Client: The target is a response regulator transcription factor from Actinomycetota: MTSILIVDDHPIVRQGLRSLLSNYPEFDVVGEAAAVDEGLAAFRRHRPDVSLVDIRLGSGSGLDLVDSILEEEPGARVVVVSSFDDDEYVTRSLRAGALGYVLKVDSPSVLVTAIETVAAGQRALSPRVTAHLVEQLMGEASSPEPDLDQVELRMLSMLSRGMSNGQIAEELYMSDTTVKRRLRVVFGKLGVSKRAEAVGAAARRGLI

The starting nanobody, numbered sequentially, is: EVQLVESGGGLVQAGGSLRLSCVASGIKHPMLLYAWYRQPPGNERDWVATIVLEVTAYADSVKGRFTVSRDNAKNTLYLQMNSLEPEDTATYYCWDFLHEIWGQGTLVTVSS

This is the structural model for those sequences.
């Protein structure tokens, strides 16, 4: 018996989901809610095995409910059910810890499979969401760190050990002029202009 | 804390093969959104391959030669590289999209 909470601000949607799920004897819809605060109260009351959460909940965001549920119970198993495949909603839901994301336009079997998969602690995405994420990730990844190559990282390590440009030049088989030029590139990538700043910036970012 | 560690790089002759590994530690949920990138010497970082659940995509320059896969039991992402060319010489990085982290990279050098 998998207990299910449904959170969606449209009574017709909740009725449709309850009717669909009633065809599956392994599922038990234990509660419904139409808003964020009501959804969190229902979660606390019922402690469902799976929560189905719509992104748009009238006056609030379903993402706020997902965040609140997972903050209170990090092991909670949430499937987002949404009209949107927008990058922001999908990515935010998954980063918050939702295990599944399906679209309301998907076939009923997609939702049922997602609930079963998520109830088992596995990830489930509708095919359209999967395809969308693949396309998003085909582009340049967002990076919080500077794009330093291996030689540049070695140079930073040598700087952190107090090595002079001449010592770095000897170690890397470069001229002093080449070392100065490469370090200027490294400083630019780190957004600094002096070697002491570079060591500090690299240390704060975990590069060394 | 989530960390990625690449391994398996090295020197190989053109036409050869290598298998790169990326081990993820500190993750709470099964692996989901991962990519391989590479940075050739003196060049910008280039996308190589992506895996989302069971679905993969590849850069045109590596299609048919490279295969990405994962082993959820070991939290490990793989890049099988066949028919290597000198142009494949680069530092290879794995990228975890959800945690927005890179590995340290592993150097692949393909000699002619």
């Amino acid at each position: 018996m998998t207990s299910i909470l449904i959170v969606d601000d449209h009574p017709i949607v909740r009725q449709g989901l309850r009717s669909l799920l009633s065809n599956y004897p392994e599922f038990d819809v234990v509660g419904e809610a139409a808003a964020v605060d009501e959804g969190l109260a229902a979660f606390r009351r019922h402690r469902p095995d799976v929560s189905l959460v719509d992104i748009r909940l009238g006056s609030g965001s379903g993402l706020d409910l997902v965040d609140s549920i997972l903050e209170e119970e990090p092991g909670a198993r949430v499937v987002v059910v949404s009209s949107f495949d927008d990058d922001e909603y999908v990515t935010r839901s998954l980063r918050a810890g939702a295990l599944g994301y399906v679209l309301k336009v998907d076939s009923p079997s997609v939702l049922v499979t997602a609930i079963e998969t998520v109830a088992a602690g596995q990830r489930a995405l509708s095919p359209r969401v999967t395809a969308h994420l693949v396309e998003q990730l085909m582009g340049e990844a967002s990076s919080p760190e500077p794009d330093l190559d291996q030689v540049e990282l070695r140079m930073l390590s040598m700087l952190s050990r107090g090595m002079s440009n001449g010592q770095i030049a000897e170690e890397l088989y470069m001229s002093d002029t080449t070392v100065k030029r490469r370090l200027r590139v490294v400083f630019g990538k780190l957004g600094v202009s002096k070697r002491a700043e570079a060591v500090g910036a690299a240390a704060r970012r975990g590069l060394i | 804390e989530v960390q990625l560690v690449e391994s398996g790089g090295g020197l190989v002759q053109a036409g050869g093969s290598l298998r790169l590994s990326c081990v993820a530690s500190g993750i709470k949920h099964p692996m989901l959104l991962y990519a391989w990138y590479r940075q050739p010497p003196g060049n910008e970082r280039d996308w190589v391959a992506t895996i989302v659940l069971e679905v993969t995509a590849y850069a045109d320059s590596v299609k048919g030669r490279f295969t990405v896969s994962r082993d959820n039991a070991k939290n490990t992402l793989y890049l099988q590289m066949n028919s290597l060319e000198p142009e494949d010489t680069a530092t290879y990085y794995c990228w975890d999209f959800l945690h927005e982290i890179w590995g340290q990279g592993t150097l692949v050098t393909v000699s002619s």

Where does it sit?

Consultant: On the target's helical residues around Leu94, Arg95 and Thr130 to Met138, and the loop from Arg123 to Leu125. All structures and binding effects here are computed, so they may be mistaken.

Client: Evaluate F97V. Binder Phe97, in CDR3, touches target Thr91, Gln136 and Leu137, and its backbone hydrogen-bonds to Arg95.

Consultant: Predicted affinity hardly changes, so the starting design stays. Valine keeps only Leu137, suggesting the ring's other contacts are worth little.

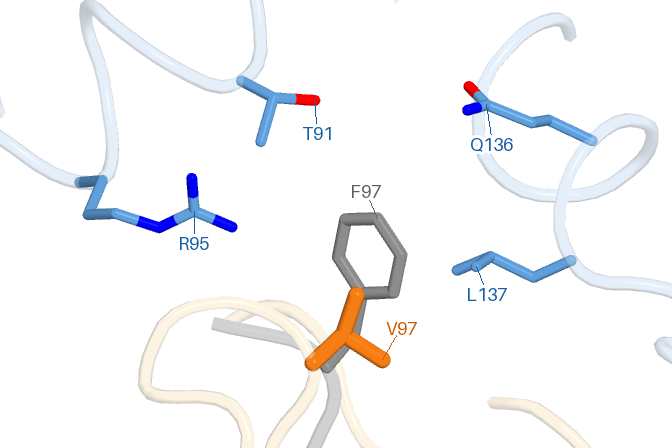
F97V beside target Thr91, Arg95, Gln136 and Leu137, with the old side chain gray, the new one orange and target residues blue. Throughout, dashed lines are the polar contacts of just the one model drawn; the text follows the consensus of the predictions, so the two can differ.

Client: Tighter or looser after V52H with F97T? Val52, in CDR2, rests on target Thr130, Leu133 and Val134.

Consultant: Far looser, by prediction, with no reliable pose. Bulky, polar histidine may suit that largely nonpolar patch badly, though F97T could contribute.

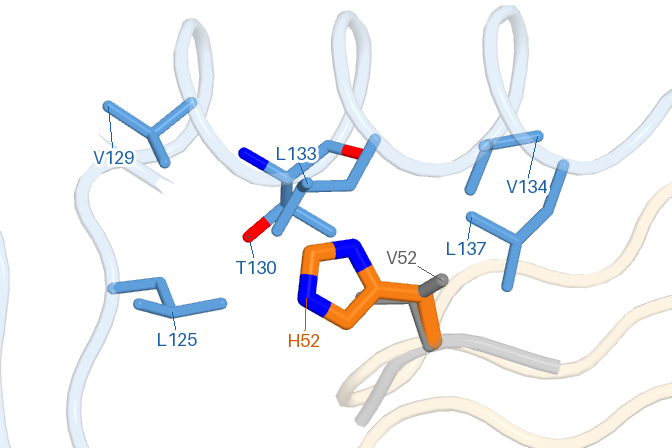
V52H overlaid on the earlier pose, near target Thr130, Leu133 and Val134.

Client: Is Y34M with H99N and E100K a downgrade? CDR1's Tyr34 grazes target Leu137. In CDR3, His99 has no steady partner and Glu100 forms a salt bridge with target Arg95.

Consultant: No, a predicted upgrade, and all three carry forward. The binder shifts: Met34 still grazes Leu137, Asn99 stays free and Lys100 brushes target Glu140. Binder Thr50 gains target Val134, and binder Leu98 gains target Thr91. The salt bridge seems dispensable, but no single edit can be credited.

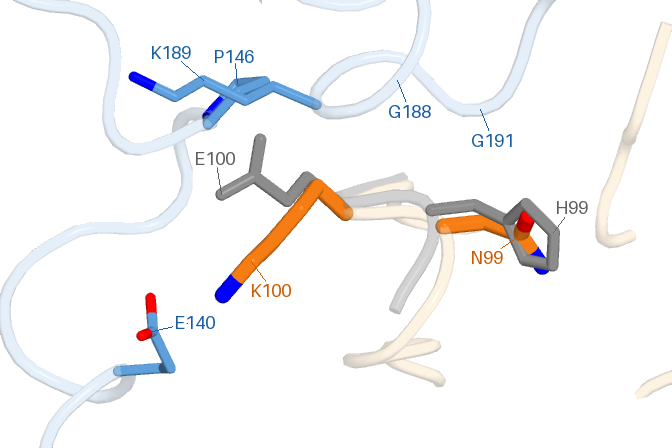
E100K and H99N, with the old binder overlaid on the new pose, near target Glu140, Pro146 and Lys189.

Client: What does K100L do to affinity? Lys100 only brushes target Glu140.

Consultant: Modelled affinity falls. Leucine lies against target Arg95, but the binder moves and its Thr50 loses target Val134. That shift may cost more than the new contact earns.

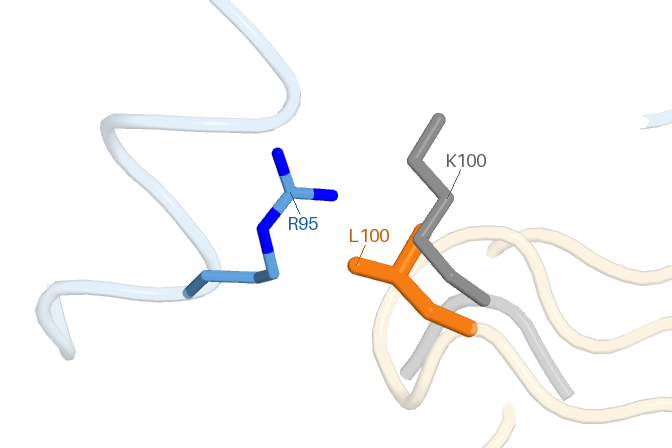
K100L near target Arg95, with the old binder overlaid on the new pose.

Client: Tighter or looser with L33G, L53G and N99W? CDR1's Leu33 contacts target Leu94 and Leu133, CDR2's Leu53 contacts target Arg123 and Leu125, and Asn99 has no steady partner.

Consultant: Much looser in the prediction, which finds no dependable pose. Glycine removes two hydrophobic side chains and adds flexibility, the likely cause, although tryptophan's part is unknown.

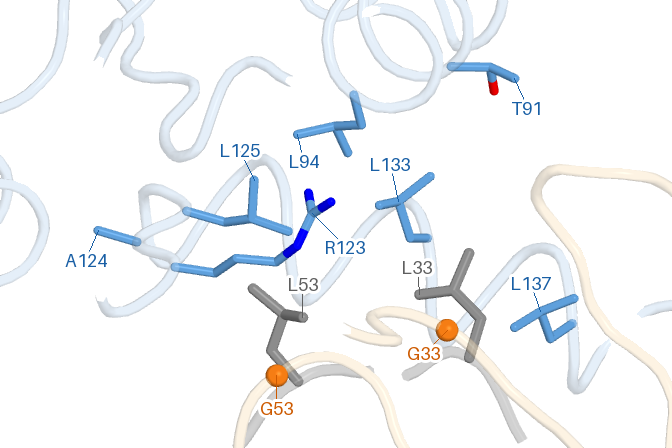
L33G and L53G among target Leu94, Arg123, Leu125 and Leu133.

Client: Would V52T with F97I be a step down? Val52 covers target Thr130, Leu133 and Val134; Phe97 now touches target Asp87, Thr91, Gln136, Leu137 and Glu140.

Consultant: Yes, a steep predicted one, without a trustworthy pose. Threonine matches valine's shape but brings a hydroxyl to a greasy patch. Since valine at 97 is tolerated in the starting design, I suspect position 52, though neither edit is isolated.

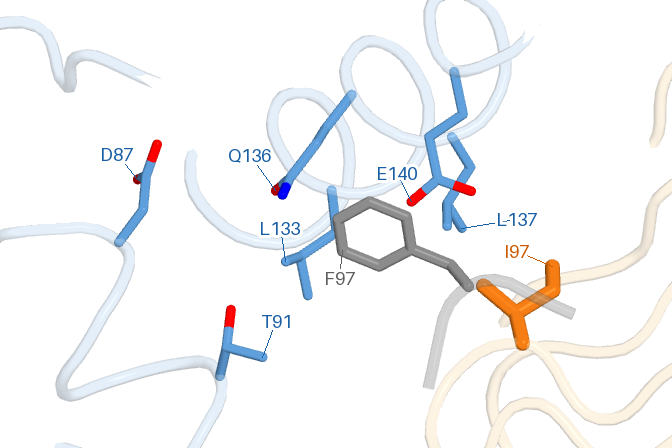
F97I beside target Asp87, Thr91, Gln136, Leu137 and Glu140.

Client: Assess P30L. Pro30, in CDR1, lies against target Arg123.

Consultant: There is no discernible effect on predicted affinity, so proline stays. The pose shifts and leucine only skims Arg123, suggesting this contact matters little.

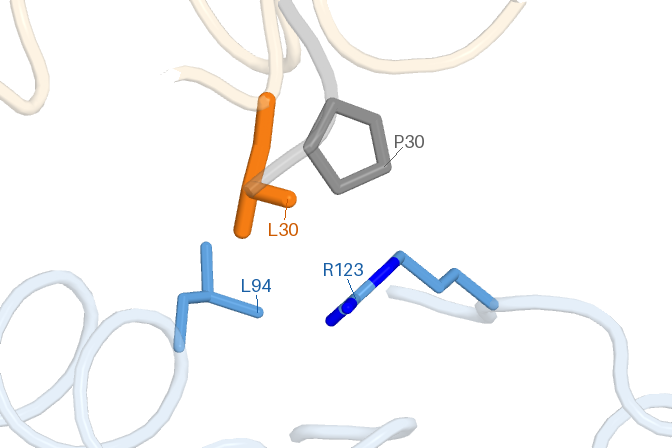
P30L near target Leu94 and Arg123, with the old binder overlaid on the new pose.

Client: Tighter or looser after F97S? The ring still spans target Asp87, Thr91, Gln136, Leu137 and Glu140.

Consultant: Tighter, as modelled, and this becomes the running best. Serine keeps only Leu137 as the binder resettles. A small polar group may suit the acidic surroundings better than a ring; valine, also smaller but nonpolar, makes no difference in the starting design.

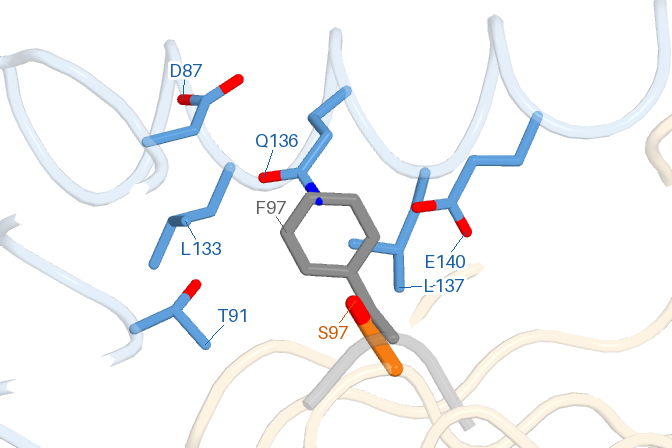
F97S beside target Asp87, Thr91, Gln136, Leu137 and Glu140.

Client: Is L32F with T50I a downgrade? CDR1's Leu32 touches target Arg123, and CDR2's Thr50 touches target Val134 and Leu137.

Consultant: Yes, a predicted downgrade. Phe32 adds target Leu94, while Ile50 trades Val134 for Met138. Binder Leu33 loses Leu94, and binder His29 loses its packing against target Arg95, so the ring may be displacing its neighbors. This pair alone cannot assign blame.

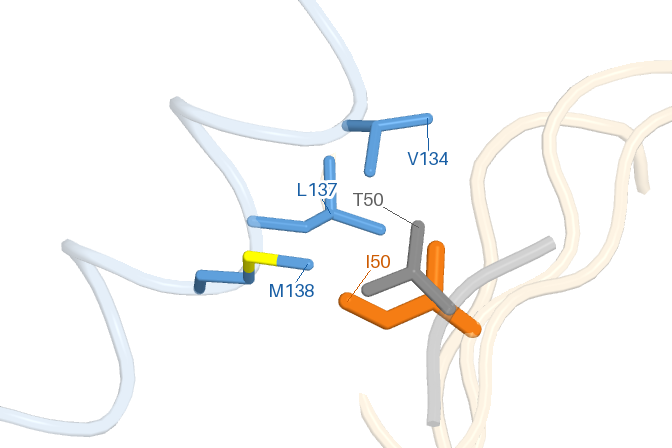
T50I beside target Val134, Leu137 and Met138.

Client: Evaluate P30D. Pro30 now only grazes target Arg123.

Consultant: Predicted affinity decreases. Aspartate also just skims the arginine, and binder Leu53 loses target Ala124. Because leucine is tolerated at 30, the charge may matter more than losing proline.

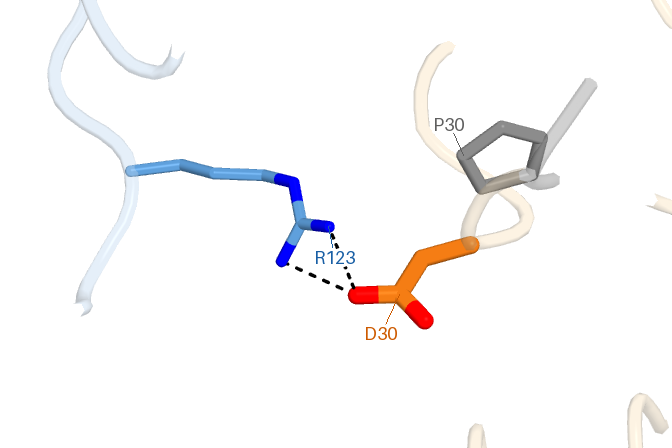
P30D near target Arg123.

Client: Tighter or looser after T50I with V55T? Thr50 meets target Val134 and Leu137; Val55, also in CDR2, meets target Thr130.

Consultant: Tighter, according to the prediction, and both join the running best. In a shifted pose, Ile50 covers Val134, Leu137 and Met138, while Thr55 keeps Thr130. A nonpolar side chain plausibly suits that hydrophobic helix face, but the gain belongs to the pair.

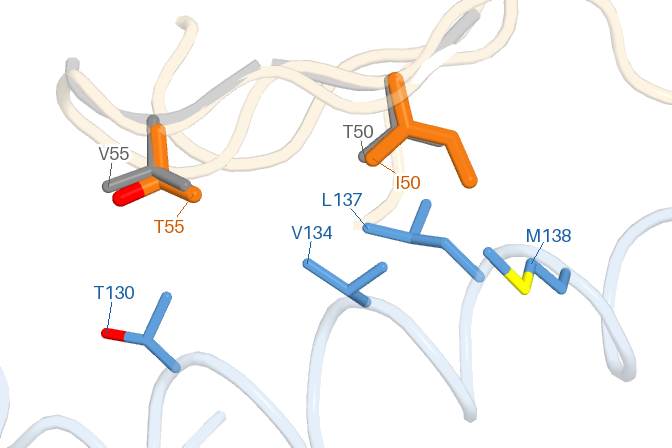
T50I and V55T against target Thr130, Val134, Leu137 and Met138, with the old binder overlaid on the new pose.

Client: Should P30D with W95S count as a downgrade? Pro30 grazes target Arg123, and CDR3's Trp95 grazes target Leu137 and Glu140.

Consultant: No, essentially a lateral move in the prediction, and neither is kept. Asp30 forms a salt bridge with Arg123, and Ser95 has no steady partner. The shifted binder gains hydrogen bonds through its Arg45 and Ser97 but loses His29's bond to the backbone of target Arg95. These may cancel out.

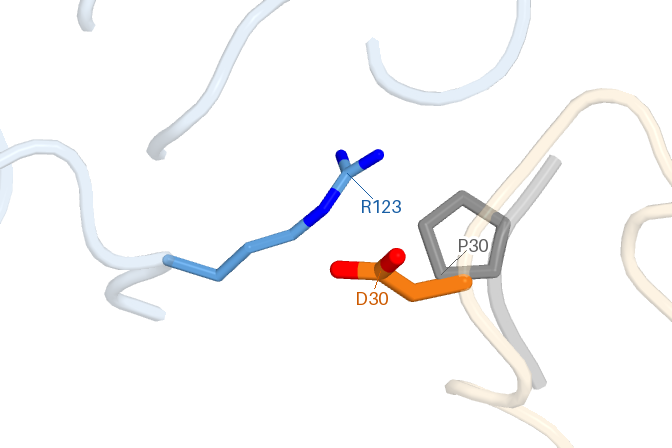
P30D near target Arg123, with the old binder overlaid on the new pose.

Client: How does L32F alone affect affinity? Leu32 still rests on target Arg123.

Consultant: Computed affinity drops. The ring adds target Leu94, but the pose shifts, binder His29 loses its packing on target Arg95, and binder Leu98 loses target Thr91. New polar contacts with target Glu140 do not compensate. The ring appears too bulky, which could also explain the earlier result with T50I.

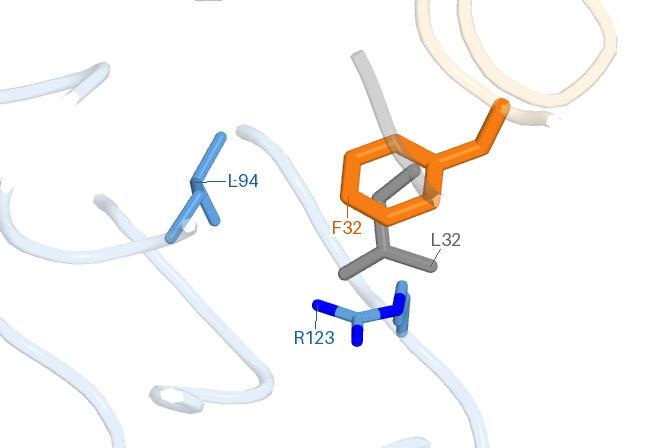
L32F beside target Leu94 and Arg123.

Client: Tighter or looser with S97Q, L98H and I101R in CDR3? Ser97 touches target Leu137. Leu98 contacts target Thr91 and Leu94, with a backbone hydrogen bond to Arg95. Ile101 has no steady partner.

Consultant: Far looser, by prediction. Gln97 keeps Leu137, Arg101 reaches target Gly188, and His98 touches Thr91 and bonds to Arg95 but leaves Leu94. Binder Leu33 and Val52 each lose a contact too. Losing hydrophobic packing probably hurts, though the three edits cannot be separated.

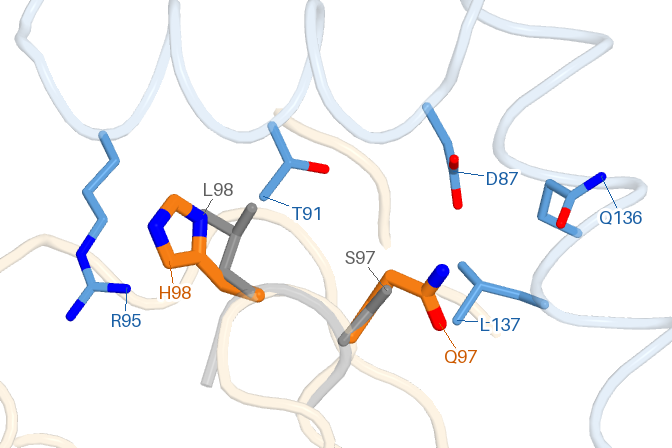
L98H and S97Q near target Thr91, Arg95 and Leu137, with the old binder overlaid on the new pose.

Client: Is L32W with S97R a step down? Leu32 touches target Arg123, and Ser97 touches target Leu137.

Consultant: Yes, as modelled. Trp32 spreads across target Leu94, Leu99, Arg123 and Leu125, and Arg97 forms salt bridges with target Asp87 and Glu140. Yet the binder shifts and its Ile50 loses target Val134. The two large side chains may disturb the fit together.

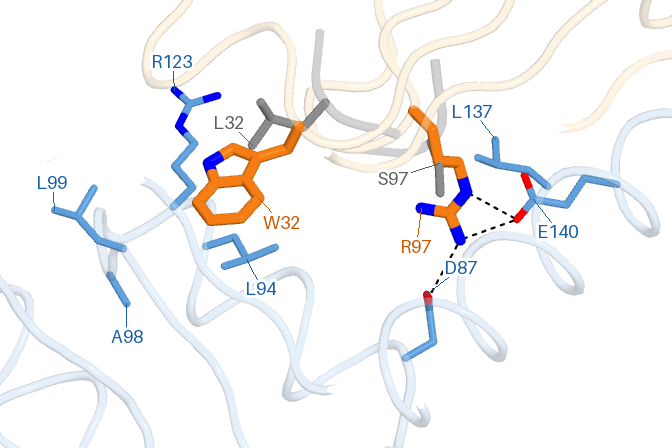
L32W and S97R among target Asp87, Leu94, Leu99, Arg123, Leu137 and Glu140.

Client: Evaluate A57V. Ala57, in CDR2, only just reaches target Val134.

Consultant: Predicted affinity is about the same, so alanine stays. Valine settles against Val134 and the shifted binder gains polar contacts with target Glu140, but binder Leu53 loses target Ala124 and binder Leu98 loses target Leu94. It looks like an even trade.

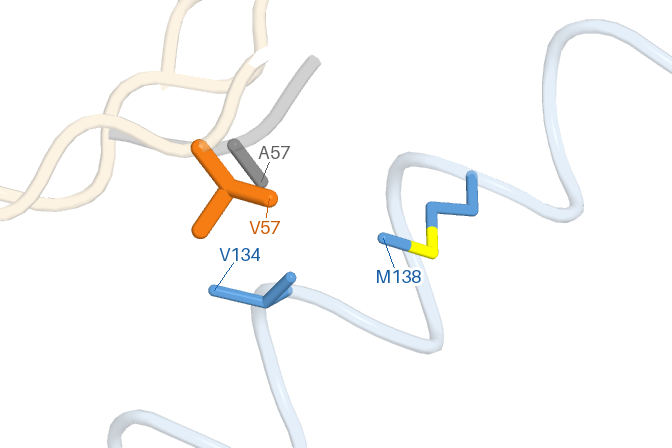
A57V beside target Val134 and Met138.

Client: Tighter or looser after P30D alone on the current running best? Pro30 still grazes target Arg123.

Consultant: Looser, in the prediction. Asp30 makes a salt bridge with Arg123, but the binder moves, its Ile50 losing target Val134 and its Leu53 losing target Ala124. The bridge apparently does not repay the lost packing.

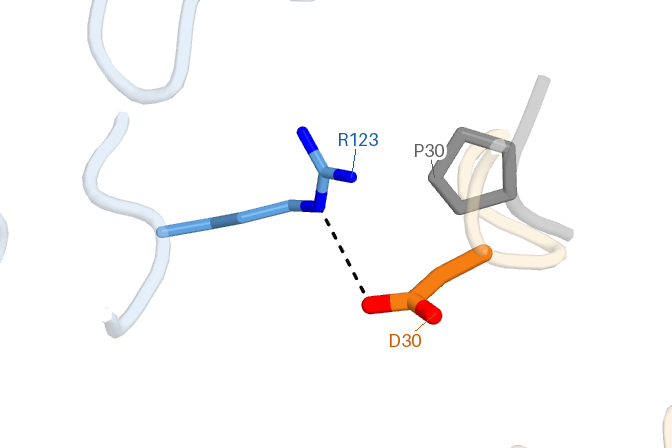
P30D beside target Arg123, with the old binder overlaid on the new pose.

Client: Which design is best overall?

Consultant: The one carrying Y34M, T50I, V55T, F97S, H99N and E100K, predicted to bind far better than the start: EVQLVESGGGLVQAGGSLRLSCVASGIKHPMLLMAWYRQPPGNERDWVAIIVLETTAYADSVKGRFTVSRDNAKNTLYLQMNSLEPEDTATYYCWDSLNKIWGQGTLVTVSS

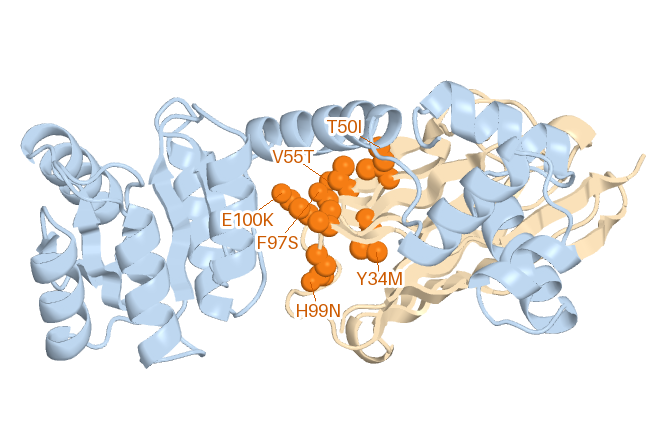
The final complex, with the target pale blue, the binder pale orange and side chains that differ from the start as orange spheres.

Client: What does this target want from a binder?

Consultant: The predictions favor aliphatic side chains on its hydrophobic surface. Binder Ile50 and Val52 cover the helix from target Thr130 to Met138, binder Leu33 bridges target Leu94 and Leu133, binder Leu53 lies along target Arg123 to Leu125, and binder Leu98 holds target Thr91 and Leu94. Much of that evidence comes from combined edits. Around this core, binder His29 and Leu98 hydrogen-bond to target Arg95, and framework Tyr37 bonds to the target backbone at Leu137 and Ala141.

On the binder, the predictions also favor small, polar serine at 97, leucine over an aromatic ring at 32, and lysine over leucine at 100, despite its closeness to target Arg95. They argue against aspartate at 30 on its own and, less certainly, polar residues at 52 or 98 and glycine at 33 and 53. An extra contact or salt bridge is not expected to help when it costs the existing hydrophobic fit.